# Designing a minibinder for Flaviflexus RecX

Target, the regulatory protein RecX from Flaviflexus (possibly a single domain): MKLTGEETPEELRKEARAIVMRQLAMMDRSRQQLIDAQTSRGVSEDLAMEMVDKFEKAGLVDDEKFAASLIRSRMAEKPISRRGLARDLDRKGISREIAEEALAEVSSDDERRAAFELARKKARSTEGLDYEVRRRRIYGALARRGFSPDQTMSAVRAVLDDNDDSSYYT

Starting binder, 70 residues: DKAKEALELLAEYLSDQIKEAKDVEDYKRLKSIYDKVERLLKKEGDVDEDDEKEFEEVREEAVKVIRERR

A model of the two together, with the target as the first chain:
Amino acid sequence: MKLTGEETPEELRKEARAIVMRQLAMMDRSRQQLIDAQTSRGVSEDLAMEMVDKFEKAGLVDDEKFAASLIRSRMAEKPISRRGLARDLDRKGISREIAEEALAEVSSDDERRAAFELARKKARSTEGLDYEVRRRRIYGALARRGFSPDQTMSAVRAVLDDNDDSSYYT
Amino acid sequence: DKAKEALELLAEYLSDQIKEAKDVEDYKRLKSIYDKVERLLKKEGDVDEDDEKEFEEVREEAVKVIRERR
Repeated sequence: MKLTGEETPEELRKEARAIVMRQLAMMDRSRQQLIDAQTSRGVSEDLAMEMVDKFEKAGLVDDEKFAASLIRSRMAEKPISRRGLARDLDRKGISREIAEEALAEVSSDDERRAAFELARKKARSTEGLDYEVRRRRIYGALARRGFSPDQTMSAVRAVLDDNDDSSYYT
Repeated sequence: DKAKEALELLAEYLSDQIKEAKDVEDYKRLKSIYDKVERLLKKEGDVDEDDEKEFEEVREEAVKVIRERR
């Protein structure tokens, strides 16, 4: 339903509720995603926030659970850094404070293992190419996953220069 | 208590959608799930494991209906 500007307060509340309910029926959403879904369709910011507060009170919106679930899902899917996870959380509208709390469970050892695993996988898939081509491709893969230059250089050295030394991540 | 609050929001949504049902089949589908939700909301006493399972089942059925109604 498109808003015409002639709606009563009750009609606006009905539309806001319908937007939120439809969004959540498709998948879990962050608080900000649900606010944006409403305002993009002409619901006032005040009403959009009030509606999301109701759903949050009902347990249907929970940014802490959303952040934890997203981290688990992304780490199970692919090697990724804490910085890469932070970008994913930010894109989903998770506040900095909640994201930092959720990311506290990702250790530096986990990050080093992820960097090495990605670098090792990329080194195997570029076998037979010139050294500089391999190095550049591995570097690019890690950079795209949010690993720092230092983490990337350490991982590249471990897989190309140190004969794939597993001590890098133990 | 959160389960009942969630069912209350669902009931409000379903009531609104029943008024805008597109055809008799849509009305019957919405009405069927709405009646189940209202029955659960009228239950008294503490929520036990069987009640929680029933709440979840009705909510899952409602989600399917909501997804199908574009």

The target site comprised a helical stretch bearing Lys14, Arg17, Ala18, Met21, Arg22, Ala25 and Met26, and a neighbouring patch running from Lys54 to Leu60. The binder met it with helices 1 and 3. All structures and binding outcomes here were computed, and none was measured. Each round made mutations in the baseline, the best binder up to that point.

## Helix 1 and the Lys54 to Leu60 patch

Round 1 changed glutamate 5 to lysine, lysine 36 to arginine and arginine 69 to serine, for a predicted gain in binding. Binder Arg69 had sat near target Arg22, so serine plausibly relieved a repulsion between positive charges. Lys5 kept glutamate's contact with target Ala58 but left Lys57, while Arg36 stayed off the interface. No mutation could be credited alone, and all three entered the baseline.

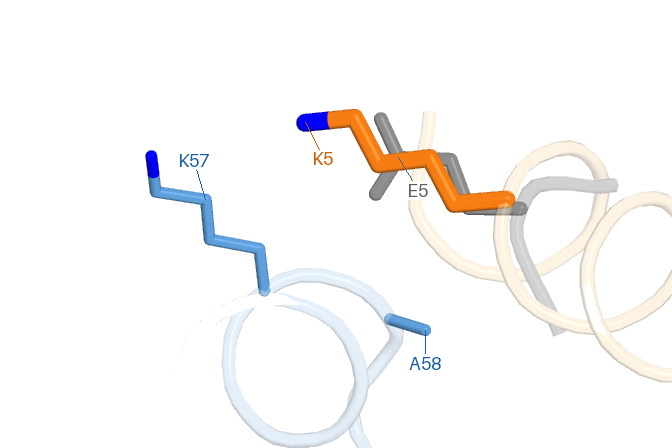
Glutamate 5 to lysine beside target Lys57 and Ala58, with the old side chain gray, the new one orange and target residues blue. In every panel, a dashed line is a polar contact in that particular model; the discussion ignores those that don't recur across predictions.

In round 2 the binder was altered by alanine 6 to valine, tyrosine 13 to lysine and isoleucine 66 to valine. Its predicted grip loosened greatly, and no reliable complex emerged. Ala6 had rested on target Leu60, Tyr13 on Ala18 and Met21, and Ile66 on Met21, Arg22 and Ala25. Trading an aromatic ring for a positive charge probably suited this greasy, arginine-flanked surface poorly.

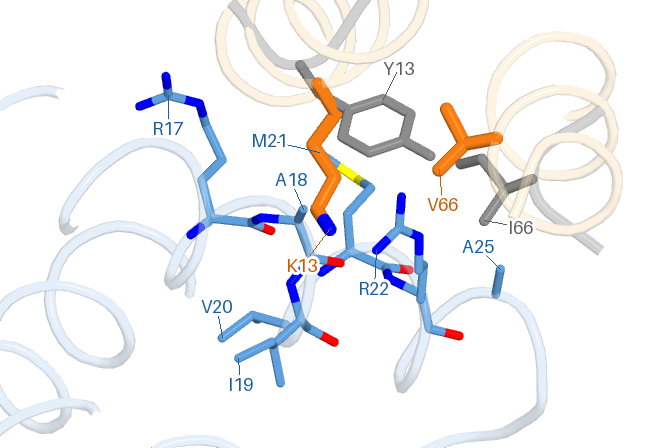
Tyrosine 13 to lysine and isoleucine 66 to valine, laid onto the earlier pose near target Ala18, Met21, Arg22 and Ala25.

In round 3, lysine 2 to methionine, glutamate 12 to aspartate and isoleucine 33 to threonine rendered the modelled binder less sticky. Met2 added target Gly59 to the existing Ala58 contact, and Thr33 lay off the interface. Asp12 retained the salt bridge to target Arg17 but no longer lay against its side chain, and binder Asp16 lost both Lys14 and Arg17. The shorter acid may have unsettled this charged cluster.

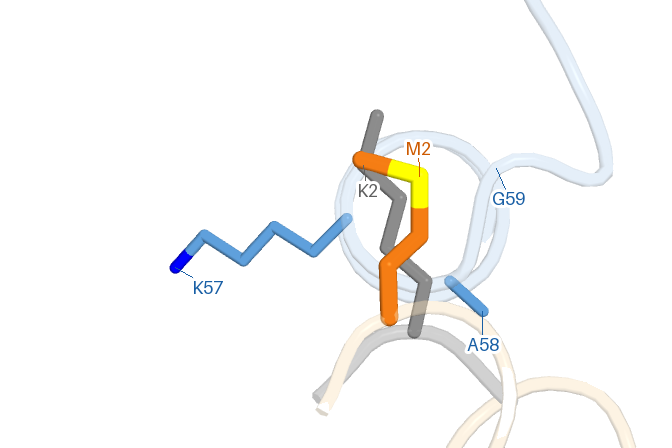
Lysine 2 to methionine beside target Lys57, Ala58 and Gly59.

With isoleucine 33 to threonine, leucine 40 to isoleucine and lysine 43 to arginine in round 4, predicted affinity decreased. None of these positions held a steady target contact before or after. Elsewhere, binder Leu10 gained target Met21 and binder Arg67 lost Met26, which did not clearly explain the decline.

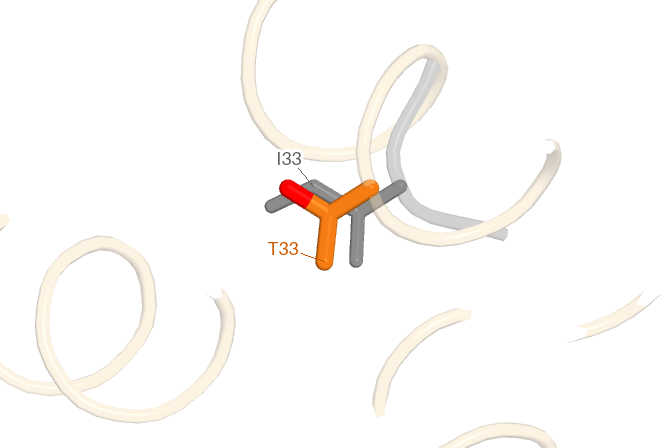
Isoleucine 33 to threonine, with no target residue near enough to be drawn.

Round 5 combined lysine 5 to arginine, leucine 9 to asparagine and glutamate 12 to isoleucine, a large predicted loss that left the binder without a dependable placement. Leu9 had nestled against target Lys54 and Phe55, and Lys5 against Ala58. Polar asparagine was probably a poor partner for the phenylalanine ring, and isoleucine could not replace the salt bridge from Glu12 to target Arg17.

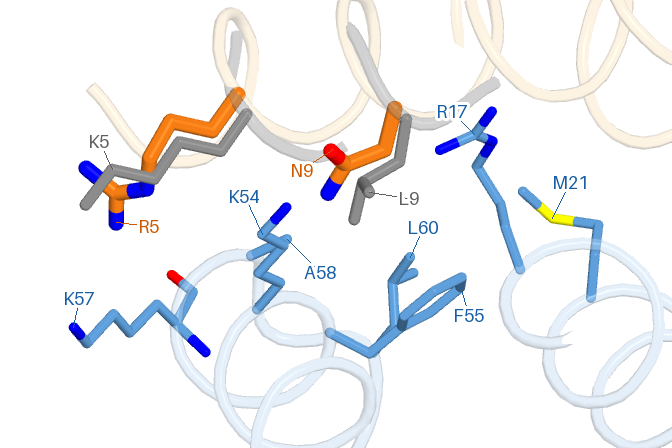
Leucine 9 to asparagine and lysine 5 to arginine, laid onto the earlier pose near target Lys54, Phe55, Lys57 and Ala58.

## Around Lys14, Arg17 and Arg22

Round 6 altered the binder by glutamate 12 to aspartate, aspartate 16 to glutamate and glutamine 17 to glutamate, and its computed hold loosened. Glu17 formed a salt bridge with target Arg22, which glutamine had only grazed. However, positions 12 and 16 both lost their bridges to target Arg17, and Glu16 paired with Lys14 in place of binder Glu20. Side-chain length seemed to matter even when charge was preserved.

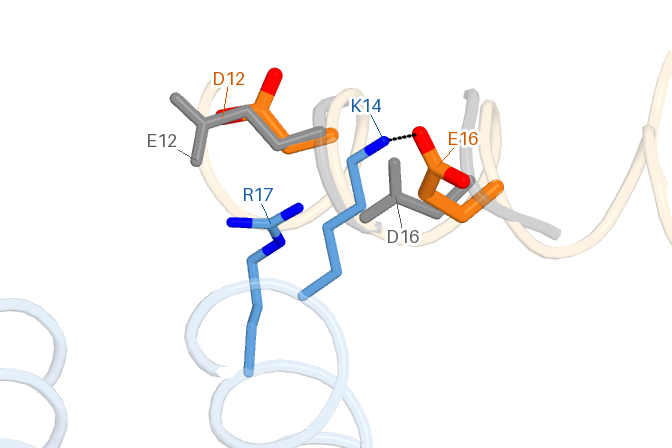
Aspartate 16 to glutamate and glutamate 12 to aspartate beside target Lys14 and Arg17.

In round 7, glutamine 17 to histidine, isoleucine 66 to valine and arginine 67 to tyrosine made the binder less sticky in the prediction. His17, like glutamine, only brushed the target. The smaller Val66 gave up target Met21, Arg22 and Ala25. Tyr67 hydrogen-bonded to Arg22 but abandoned Met26 and the bond to Ala25's backbone. New contacts elsewhere apparently did not repay these losses from helix 3.

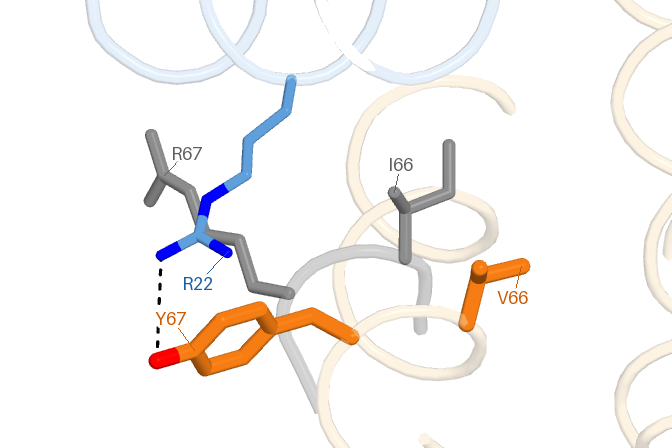
Arginine 67 to tyrosine and isoleucine 66 to valine near target Arg22, with the old binder laid onto the new pose.

Given alanine 6 to leucine, leucine 9 to phenylalanine and glutamate 20 to glutamine in round 8, expected affinity fell sharply, and the binding mode became uncertain. Larger side chains may have crowded the space that Ala6 and Leu9 filled against target Leu60, Lys54 and Phe55. Glutamine also removed the charge with which Glu20 had paired with target Lys14.

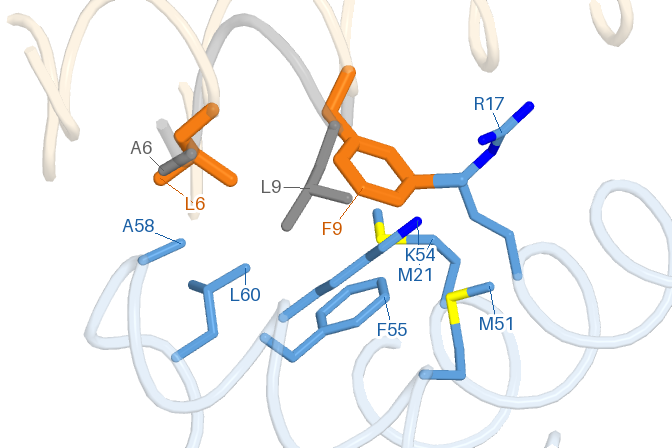
Leucine 9 to phenylalanine and alanine 6 to leucine near target Lys54, Phe55 and Leu60.

Round 9 tried lysine 2 to glutamate, leucine 9 to isoleucine and glutamate 12 to leucine, a heavy loss for predicted binding. Glu2 touched target Gly59 as well as Ala58. Ile9 kept Phe55 but exchanged Lys54 for Arg17, and Leu12 lay on Arg17 without a salt bridge. Nonpolar contact was apparently not enough without the original shape or charge.

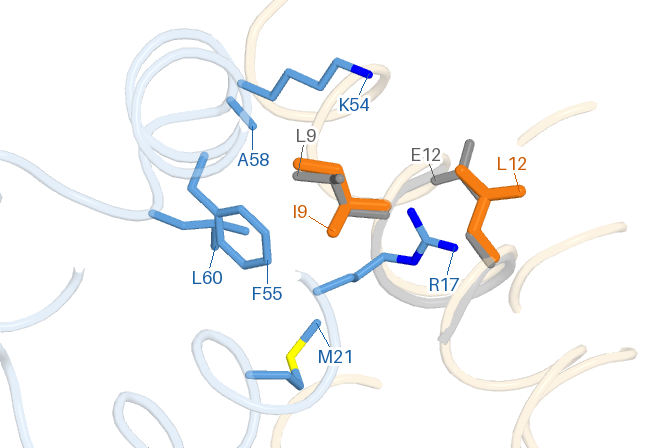
Leucine 9 to isoleucine and glutamate 12 to leucine near target Arg17, Lys54 and Phe55.

In round 10 the binder received lysine 5 to leucine, lysine 31 to methionine and valine 63 to alanine. Its modelled grip stayed about as it was. Leu5 added target Lys57 to the Ala58 contact, Ala63 settled onto Ala25 where valine had barely reached, and Met31 remained off the interface. These positions seemed tolerant, and the baseline was retained.

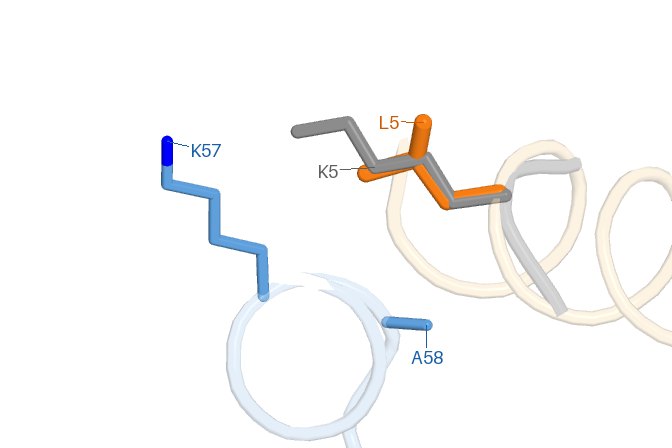
Lysine 5 to leucine beside target Lys57 and Ala58.

In round 11, lysine 5 to glutamate, glutamate 12 to tryptophan and glutamine 17 to glutamate left the binder far less sticky by prediction, with no trustworthy pose. Glu5 restored the starting residue opposite target Ala58, and Glu17 had paired with Arg22 in round 6. Suspicion therefore fell mainly on the bulky, uncharged Trp12, which could not form a salt bridge with target Arg17.

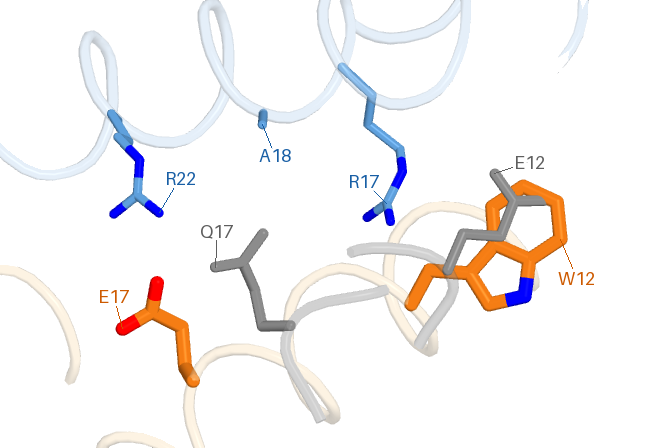
Glutamate 12 to tryptophan and glutamine 17 to glutamate near target Arg17, Ala18 and Arg22.

With lysine 2 to methionine, glutamine 17 to glutamate and arginine 29 to glutamine in round 12, predicted affinity increased. Met2 extended from target Ala58 to Gly59, Glu17 turned a glancing contact into a salt bridge with Arg22, and Gln29 stayed off the interface. Binder Ile66 lost target Met21, and Arg67 lost some contact with Ala25. Met2 and Glu17 had previously appeared only alongside changes to Glu12, which may have masked a benefit. All three mutations joined the baseline.

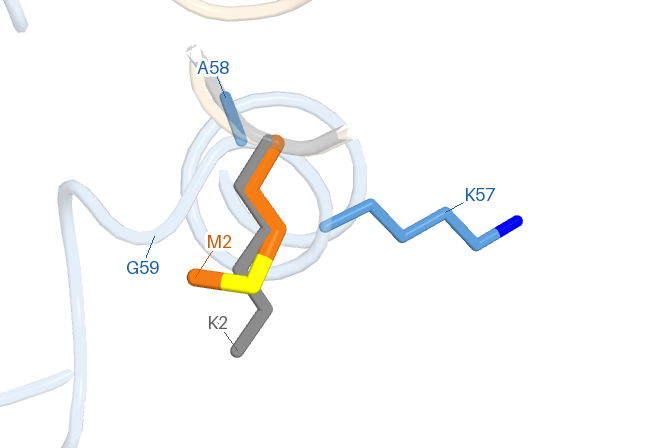
Lysine 2 to methionine next to target Lys57, Ala58 and Gly59.

Round 13 introduced alanine 6 to glutamine, leucine 9 to glutamine and glutamate 17 to lysine, a severe predicted loss with no credible docking. The glutamines brought polar groups to positions that had covered target Leu60 and Phe55. Lysine replaced the acid paired with target Arg22 and probably turned attraction into repulsion.

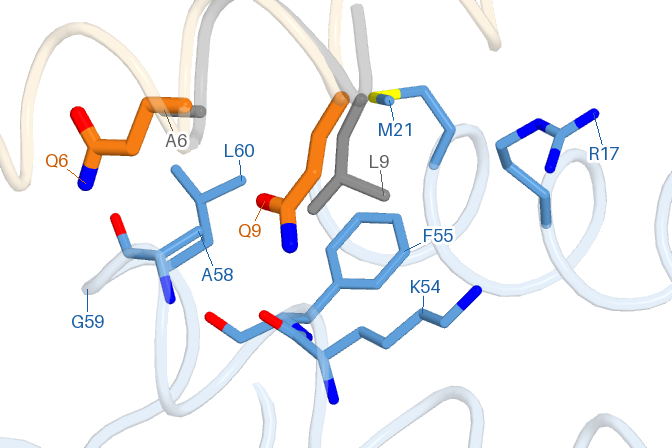
Leucine 9 to glutamine and alanine 6 to glutamine, laid onto the earlier pose near target Lys54, Phe55 and Leu60.

## The tip of helix 1 and the surface around Met21

Round 14 altered the binder by methionine 2 to arginine, leucine 14 to valine and lysine 31 to leucine. Its computed grip weakened greatly. Arg2 kept target Ala58 but lost Gly59 and approached the like charge of target Lys65. Positions 14 and 31 made no steady contact, yet helix 2 gained the target around Met21 and Ala25 while binder Val63 and Ile66 lost it, suggesting that the binder had shifted.

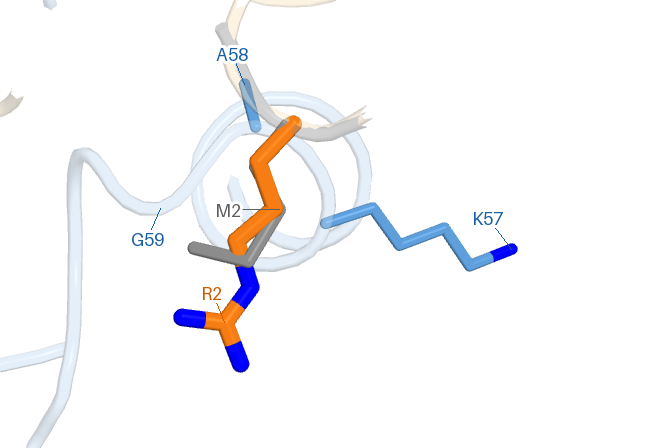
Methionine 2 to arginine beside target Lys57, Ala58 and Gly59.

In round 15, methionine 2 to arginine, leucine 10 to phenylalanine and alanine 21 to serine rendered the modelled binder less sticky. This time Arg2 kept target Gly59 and lost Ala58. Phe10 reached target Met21 and Leu60, where leucine had only skimmed Met21, and Ser21 made no steady contact. The extra packing brought no net benefit, perhaps because arginine suited the helix tip poorly.

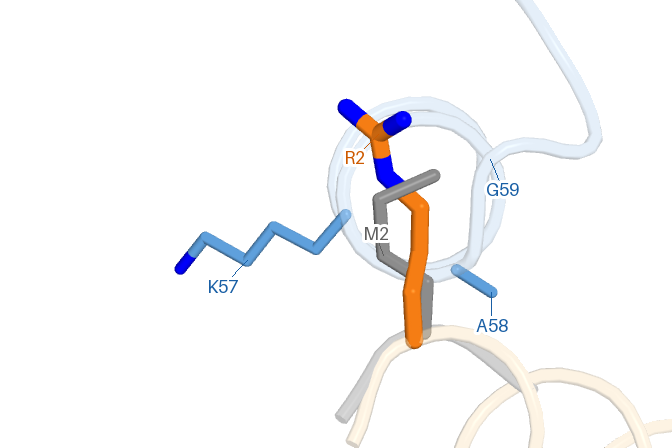
Methionine 2 to arginine near target Lys57, Ala58 and Gly59.

Given methionine 2 to lysine, arginine 59 to tyrosine and valine 63 to alanine in round 16, expected affinity stayed about level. Lys2 lost target Gly59, and binder Glu17 lost its bridge to Arg22. Tyr59 settled on target Leu60, which arginine had scarcely touched, and Ala63 kept Ala25. Gains and losses may have cancelled, and the baseline stood.

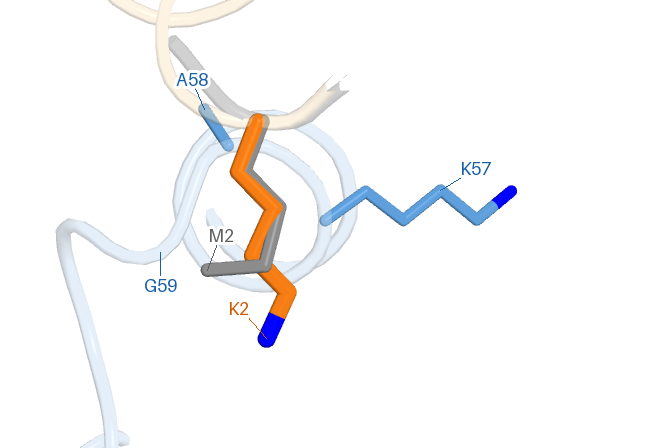
Methionine 2 to lysine beside target Lys57, Ala58 and Gly59.

Round 17 brought tyrosine 13 to tryptophan, arginine 59 to lysine and arginine 70 to glutamine, a large loss for predicted binding. Trp13 kept target Met21 but lost Ala18, and binder Glu17 parted from Arg22. Lys59 gave up a faint contact with target Leu60, while Gln70 moved onto Arg22. The larger ring may have fitted poorly in tyrosine's place.

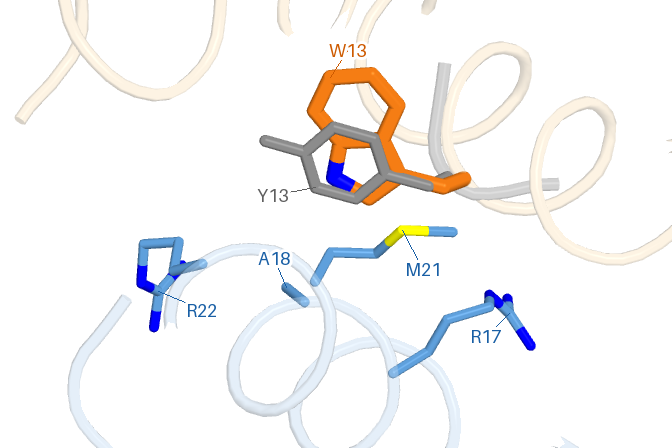
Tyrosine 13 to tryptophan near target Arg17, Ala18, Met21 and Arg22.

In round 18 the binder was altered by alanine 6 to isoleucine, arginine 59 to asparagine and isoleucine 66 to arginine. Its predicted hold loosened drastically, leaving no well-defined complex. Arg59 had had little contact to lose. More likely, isoleucine crowded target Leu60, or Arg66 put a positive charge where Ile66 had lain on target Arg22 and Ala25.

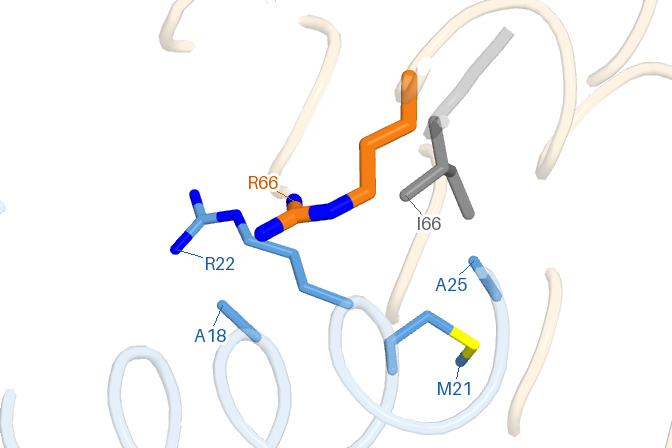
Isoleucine 66 to arginine, laid onto the earlier pose near target Ala18, Met21, Arg22 and Ala25.

In round 19, glutamate 12 to aspartate, tyrosine 13 to histidine and glutamate 17 to histidine made the binder far less sticky by prediction, and its position could not be established. The mutations shortened the acid facing target Arg17, shrank the ring covering Ala18 and Met21, and removed the acid paired with Arg22. Any of these could have contributed.

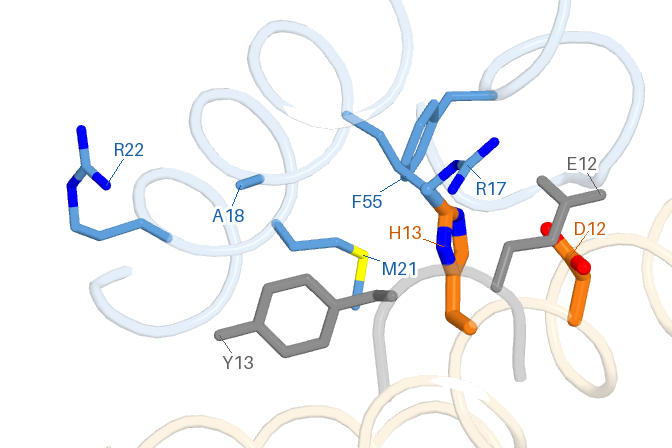
Tyrosine 13 to histidine and glutamate 12 to aspartate near target Arg17, Ala18 and Met21.

## The complex and the target's preferences

The best design was the round 12 baseline, which had a confidently modelled interface and was predicted to bind far better than the start. It carried Met2, Lys5, Glu17, Gln29, Arg36 and Ser69.

Final binder: DMAKKALELLAEYLSDEIKEAKDVEDYKQLKSIYDRVERLLKKEGDVDEDDEKEFEEVREEAVKVIRESR

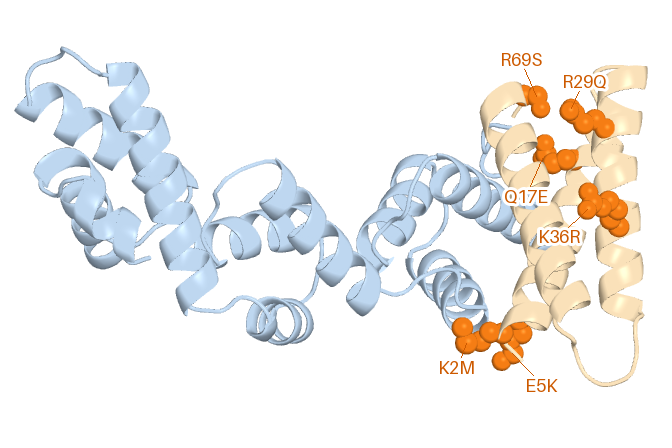
The whole final complex, with the target pale blue, the binder pale orange and side chains that differ from the start as orange spheres.

Because mutations always came in groups, the preferences at single positions were inferences. The predictions favored a closely fitted nonpolar strip on binder helix 1: a small Ala6 against target Leu60, Leu9 against Lys54 and Phe55, and Tyr13 over Ala18 and Met21. Every variant that changed one of these fared far worse, even with a similar side chain.

They also favored acids opposite the target's positive charges, with binder Glu12 at Arg17, Asp16 at Lys14 and Arg17, and Glu17 at Arg22. Every variant replacing Glu12 declined, including those with aspartate, whereas the Glu17 bridge could be lost in a design that held level. On helix 3, the models preferred Ile66 against target Arg22 and Ala25, and Arg67 bonded to the Ala25 backbone and resting on Met26. Binder positions 5 and 63 appeared more forgiving, and position 2 accepted methionine or lysine.

The predictions argued against extra bulk or polarity at binder positions 6 and 9, arginine at position 2, and positive charges facing target Arg22.